# Editing a nanobody against a DUF5615 domain-containing protein

The target, a DUF5615 domain-containing protein: MRLLLDEHFSTAIAEQLRKRGHDVIAAAALAELRHRDDAEVLVWATAQRRVVVTEDAADYLVLHEQYLSRGLRHRGIVLTSARRFPRSRAGIGRLVRALDGLLKSRPADDSLVADVLWL

The starting nanobody, numbered sequentially along its chain: QVQLVESVGGLVQPGDSLRLSCAASGPTDRILLTAWFRQVPGKEREFVSHILLSGSPKYADSVEGRFTISRDSAKRTVYLQMNTLAPEDTAAYYCAAARSVRGIWYSEDRMDSWGQGTLVTVSS

Co-folded model of the target and the binder:
């Protein structure tokens, strides 16, 4: 399974997950996603066969509904919260471990197609 | 565990309105969808309406235009405003909630929590 962390996540999180052998990229590291809205990020991630990781549950639920109403299927949306994963050193470490666990438990690239779930 | 409690239903006349509430308690911050279903005795439970965390509503064809779903996040409560009630609306009404969605998001098999139900009777 391949991830795209949305623009609100540090590139360091993607780097730590790559060191663990995972295919993870951060939107913050990609010039083509700079200043893109959530809809454009989801379209790009879907074309790249990547699951989106985001804190923006409300916006991505709307996009999920829109995708399905058009007969389209995204590769998955994983929701996080700043309450569970604050931007402290400890919170970032917990986020990296939770994403590592998710990636290890779901090795198939299509494991989360058309799914929206909390990390 | 999320707990869901429906308001007391009632006996009403055709053409009347009634508002149901569904109060949520427990770990409610991860609810992505709250829904209403209804069941006439001896029949399968059927979808009535749902509301996403985003506020986006959906309705069954049989109630669209007459029923309105809404959410008060401060009170952790979802409402179903039922207008122009008819005898065909007589059923047990159930509130349900989901913490994940996949594909067809109004399917009852995706609900993680259910209320106990409340009876609405529209006299004939």
């Amino acid at each position: 399974m391949r991830l795209l962390l949305d623009e609100h996540f540090s590139t360091a999180i993607a780097e730590q997950l790559r060191k663990r052998g995972h295919d993870v990229i951060a939107a913050a590291a990609l010039a083509e996603l700079r200043h893109r809205d959530d809809a454009e990020v989801l379209v790009w991630a879907t074309a790249q066969r990547r699951v989106v990781v985001t804190e923006d549950a409300a916006d991505y639920l709307v996009l999920h509904e829109q995708y399905l109403s058009r007969g389209l299927r995204h590769r998955g949306i994983v929701l996080t919260s700043a309450r569970r994963f604050p931007r402290s050193r400890a919170g970032i470490g917990r986020l990296v471990r939770a994403l590592d666990g998710l990636l290890k438990s779901r090795p198939a690239d299509d494991s989360l197609v058309a799914d929206v779930l909390w990390l | 565990q999320v707990q869901l409690v429906e308001s007391v239903g009632g006996l009403v006349q055709p053409g009347d309105s009634l508002r149901l509430s569904c109060a949520a308690s427990g770990p409610t911050d991860r609810i992505l969808l709250t829904a209403w279903f209804r069941q006439v005795p001896g029949k399968e439970r059927e979808f009535v309406s749902h509301i996403l965390l985003s506020g986006s509503p959906k309705y069954a064809d049989s109630v669209e235009g007459r029923f309105t779903i809404s959410r008060d996040s401060a009170k952790r409560t979802v409402y179903l405003q039922m207008n122009t009630l008819a005898p065909e609306d007589t059923a047990a009404y159930y509130c349900a909630a989901a913490r994940s969605v996949r594909g067809i998001w109004y399917s009852e098999d995706r609900m993680d929590s259910w209320g106990q139900g409340t009876l609405v009777t529209v006299s004939s």

Every structure and outcome here reflects a computer prediction of the interface, and none was measured in a lab.

## The CDR1 and CDR3 loops

The first variant combined L32A and V101E. The binder's L32 had rested against target residues L61, L79, V116 and W118, while its V101 touched the target's H64 and V116 and shared a backbone hydrogen bond with V116. Predicted binding was much weaker, with no reliable pose. Shrinking a hydrophobic side chain or adding charge near a greasy surface could each have been responsible.

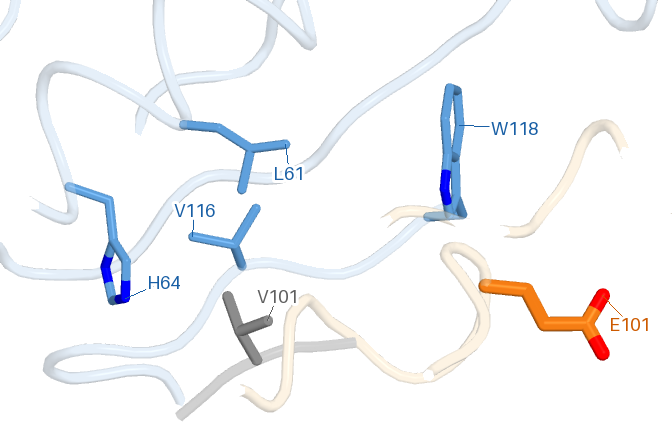
V101E overlaid on the earlier pose, with the old side chain gray, the new one orange, and target residues L61, H64, V116 and W118 blue. These views use one predicted model apiece and draw its polar contacts as dashes; some don't hold up in repeat predictions, and the text doesn't count them.

R30L replaced an arginine that lay against the target's W118 and like-charged R84, hydrogen bonding to W118 through its own backbone and to the backbone of L119. Predicted binding was essentially unchanged, so the starting design stayed. Leucine lost the L119 bond but kept the other contacts, and the binder's R99 gained a backbone bond to W118. Relief from charge repulsion may have helped offset the loss.

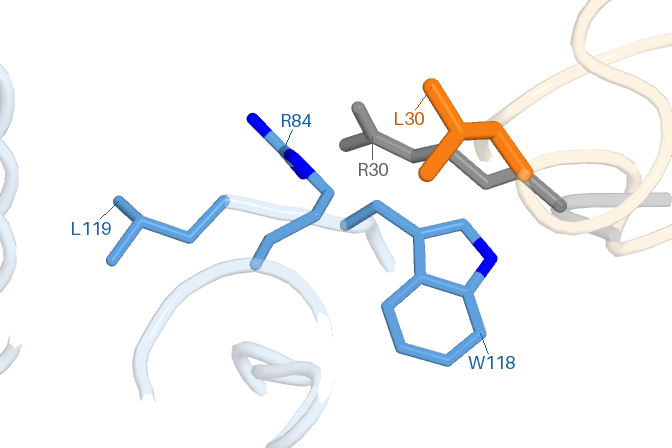
R30L beside target residues R84, W118 and L119.

L32V shortened the leucine nestled among the target's L61, L79, V116 and W118. Predicted binding fell sharply, and no dependable pose emerged. Valine is also hydrophobic, so this patch probably needs leucine's reach or shape.

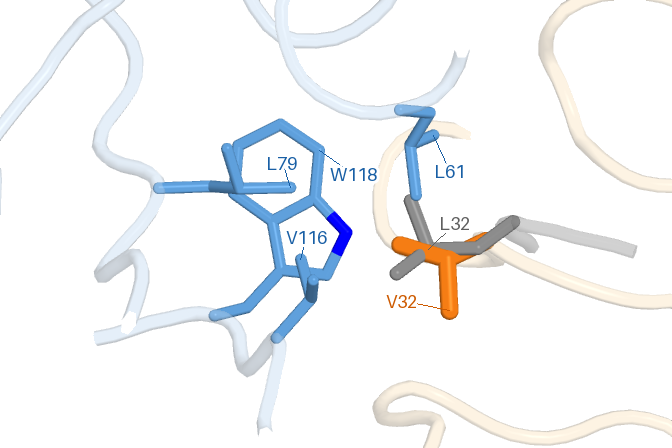
L32V with target residues L61, L79, V116 and W118.

I104L changed a CDR3 residue that had no consistent target contact. Predicted binding improved, making this the best design so far. The leucine reached the target's L68, perhaps because it branches farther from the backbone. Elsewhere, the binder's H50 replaced S56 as hydrogen-bond partner to the target's E65, and its L52 and L53 met the target's V62 and A57, respectively.

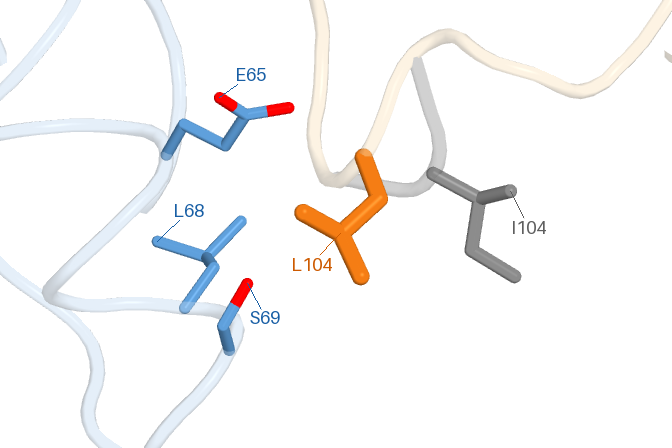
I104L near target residues E65, L68 and S69.

## The target's helical face and neighboring strand

L52S and L104P came together, replacing a CDR2 leucine that touched the target's L61 and V62 and the CDR3 leucine against its L68. Predicted binding was greatly reduced, and the nanobody could not be placed with confidence. Serine offers little hydrophobic surface and proline restricts the backbone, so either might have mattered.

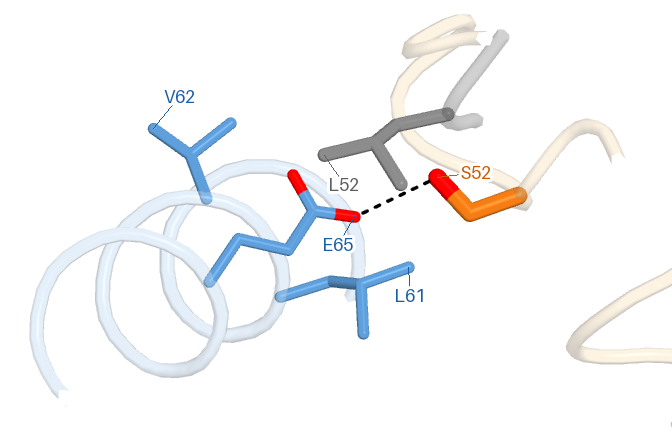
L52S with target residues L61, V62 and E65.

R30Y put an aromatic ring where arginine had leaned on the target's R84 and W118. The result was much weaker predicted binding. Tyrosine touched and hydrogen bonded to R84 but lost both the packing and the backbone bond with W118, while CDR2 contacts also shifted. Since the tolerated leucine had kept its hold on W118, that residue seems the more important partner.

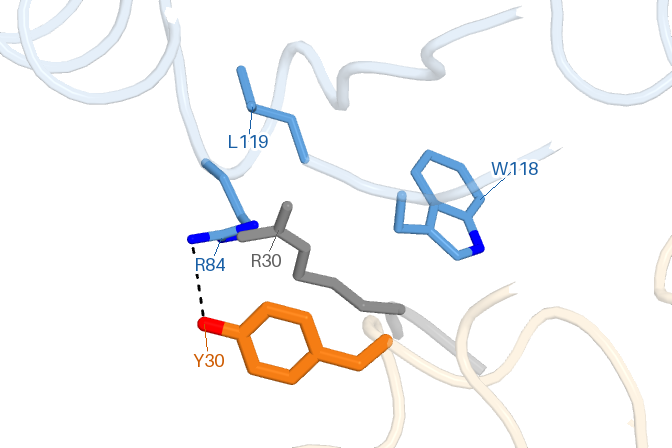
R30Y, with the old binder overlaid on the new pose, near target residues R84, W118 and L119.

V101N introduced a polar side chain where valine had sat against the target's H64 and V116. Predicted binding was reduced. Asparagine kept the backbone bond to V116 and hydrogen bonded to H64, but the packing disappeared, as did the contact between the binder's L32 and the target's L79. A new hydrogen bond apparently could not replace a snug nonpolar fit.

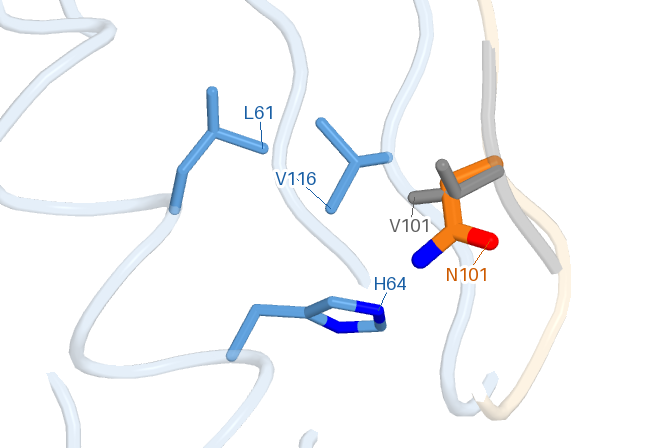
V101N among target residues L61, H64 and V116.

## CDR2 and the flanks of CDR3

R99N and Y106S altered two CDR3 residues: R99 only grazed the target's W118, and Y106 made no lasting contact. Predicted binding was stronger, and both edits joined I104L in the best design so far. N99 merely brushed the target's L117 and W118, and S106 remained unengaged. The binder's L32 and L53 gained packing against the target's V116 and L61, respectively, while the CDR2 changes seen with I104L reversed. The benefit may have been indirect, through loop shape, and cannot be assigned to either edit alone.

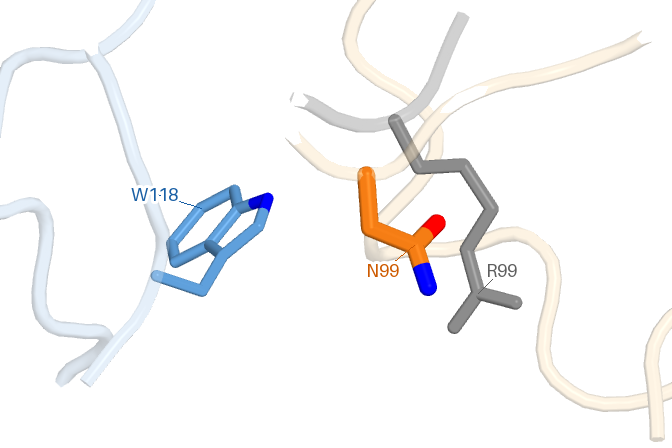
R99N beside target residue W118.

S54T was paired with S100G. The binder's S54 had skimmed the target's A58, L61 and V62, and its S100 had rested on the target's L117. Predicted binding dropped steeply, leaving no trustworthy pose. Threonine may have crowded the helix, or glycine may have loosened CDR3.

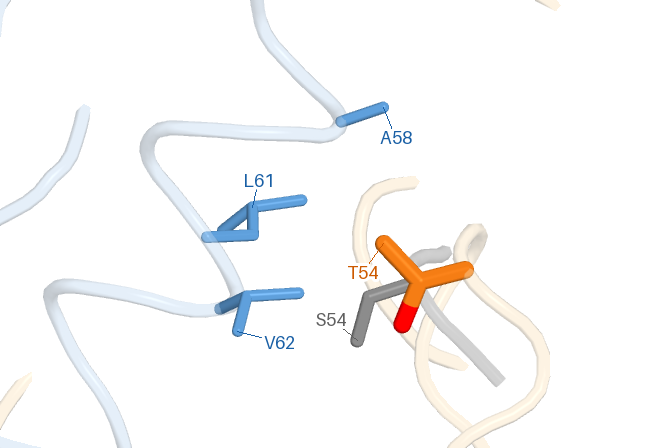
S54T near target residues A58, L61 and V62.

L52S was then tried alone, at a leucine that now only brushed the target's E65. Predicted binding was far weaker. The binder's S52 and S54 both hydrogen bonded to E65, and its N99 gained a backbone bond to the target's W118, but its V101 lost contact with the target's L61. Leucine's bulk may have supported the surrounding hydrophobic fit.

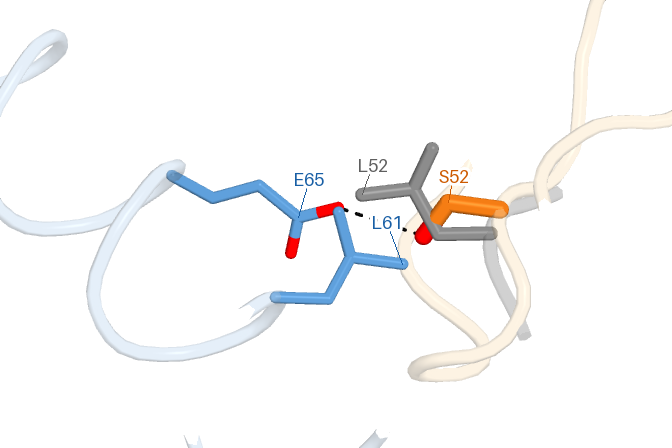
L52S with target residues L61 and E65.

L33I changed a CDR1 residue with no regular target contact, while N99R restored arginine where asparagine had grazed the target's L117 and W118. Together they greatly reduced predicted binding. I33 still made no steady contact, and R99 only skimmed the target's V116, L117 and W118. These contacts do not explain the loss.

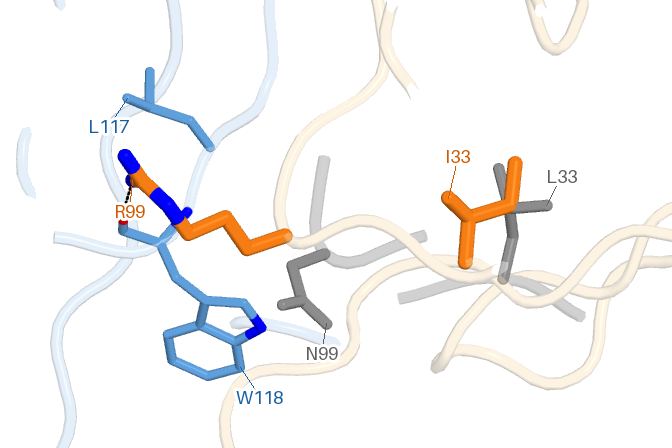
N99R and L33I with target residues L117 and W118.

## Around the target's H64, L68 and W118

R30I came with G103E. The binder's R30 had lain against the target's W118 and bonded to W118 and L119, while G103 made backbone hydrogen bonds to the target's H64 and A114. Predicted binding was much reduced. I30 kept the W118 backbone bond but packed against the target's R84 instead. E103 lost both bonds, and its neighbors V101 and L104 lost packing. Either edit could have outweighed the contacts gained elsewhere.

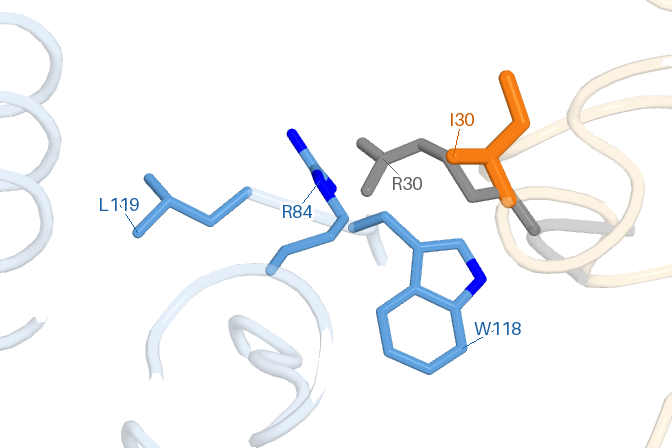
R30I beside target residues R84, W118 and L119.

G103N gave a side chain to the glycine bonded to the target's H64 and A114. Predicted binding weakened greatly. Both backbone bonds survived, but the binder's V101 no longer pressed against H64. The loop may depend on glycine's small size or flexibility here.

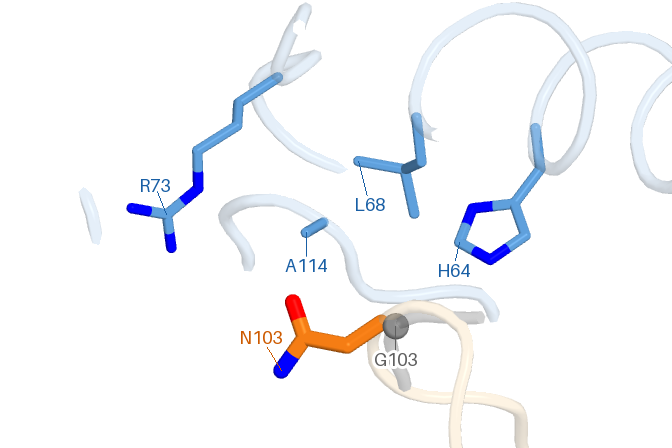
G103N among target residues H64, L68, R73 and A114.

N99L placed leucine where asparagine had lightly touched the target's L117 and W118. This variant had far weaker predicted binding. Leucine only grazed W118, and although the binder's L52 gained the target's L61, its R30, L32 and L104 lost contacts with the target's L119, V116 and E65, respectively. Such scattered changes suggest that position 99 helps arrange the loops.

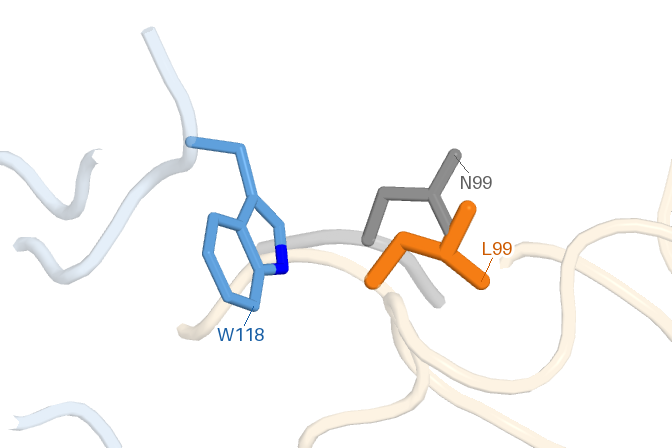
N99L next to target residue W118.

L104H exchanged the leucine lying against the target's E65 and L68 for histidine. A large reduction in predicted binding followed. Histidine kept L68 but lost E65, and its flat, more polar ring probably fitted the helix less well.

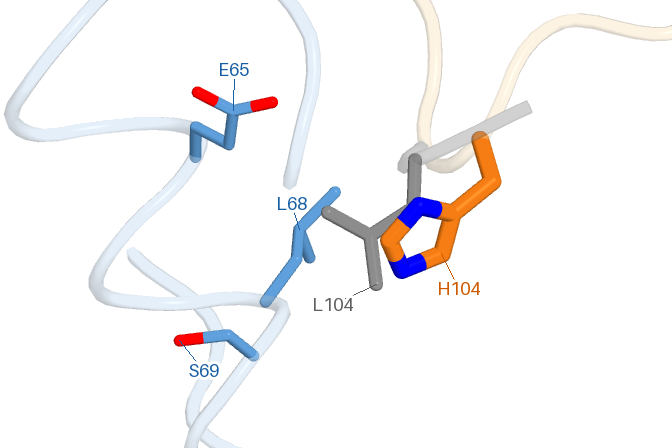
L104H near target residues E65, L68 and S69.

R30V shortened the side chain that lay on the target's W118 and bonded to its L119. Predicted binding was weaker. Valine retained only the backbone bond to W118, and the binder's V101 lost its packing against the target's L61 and H64. Unlike leucine, valine may be too short to cover the tryptophan.

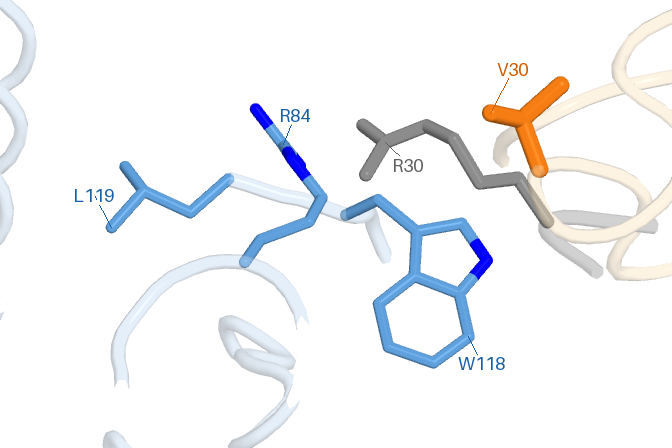
R30V with target residues R84, W118 and L119.

G103I put a branched hydrophobic residue in place of the glycine bonded to the target's H64 and A114. Predicted binding was sharply reduced. Isoleucine touched the target's L68 and A114 and kept the A114 bond, but the H64 bond vanished and the binder's L104 lost the target's E65. As with the other replacements here, added bulk probably disturbed the loop.

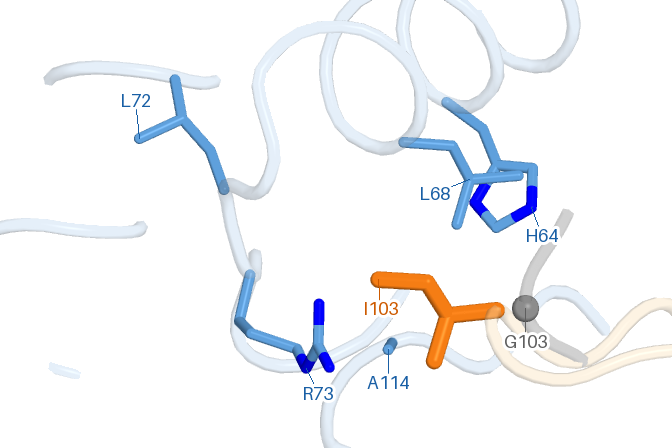
G103I among target residues H64, L68, L72, R73 and A114.

## The whole interface

The best design overall carried R99N, I104L and Y106S, with a confidently modelled interface and much stronger predicted binding than the start.

Its sequence: QVQLVESVGGLVQPGDSLRLSCAASGPTDRILLTAWFRQVPGKEREFVSHILLSGSPKYADSVEGRFTISRDSAKRTVYLQMNTLAPEDTAAYYCAAANSVRGLWSSEDRMDSWGQGTLVTVSS

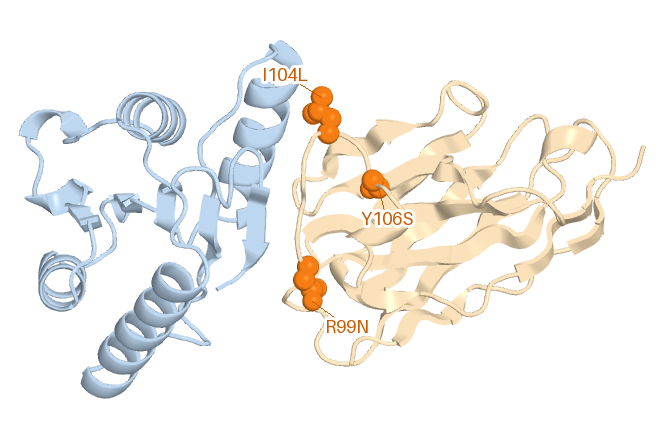
The final complex, with the target pale blue, the binder pale orange and side chains that differ from the start as orange spheres.

Against this target, the predictions favor closely fitted hydrophobic side chains: the binder's L32 against the target's L79, V116 and W118, V101 against its L61 and H64, and L104 against its E65 and L68. Binder position 30 fared best with a side chain able to lie on W118, as arginine and leucine did. Backbone hydrogen bonds from binder positions 30, 101 and 103 fasten the loops along the target's A114 to W118 stretch. The final model also has salt bridges from the binder's K58 and R102 to the target's E65 and D115, though no edit tested them.

The predictions also favor keeping the binder's G103 and L52, and N99 together with S106. They argue against shortening L32, placing tyrosine or valine at 30, adding a side chain at 103, or trading hydrophobic residues at 52, 101 and 104 for polar ones, even when new hydrogen bonds appear.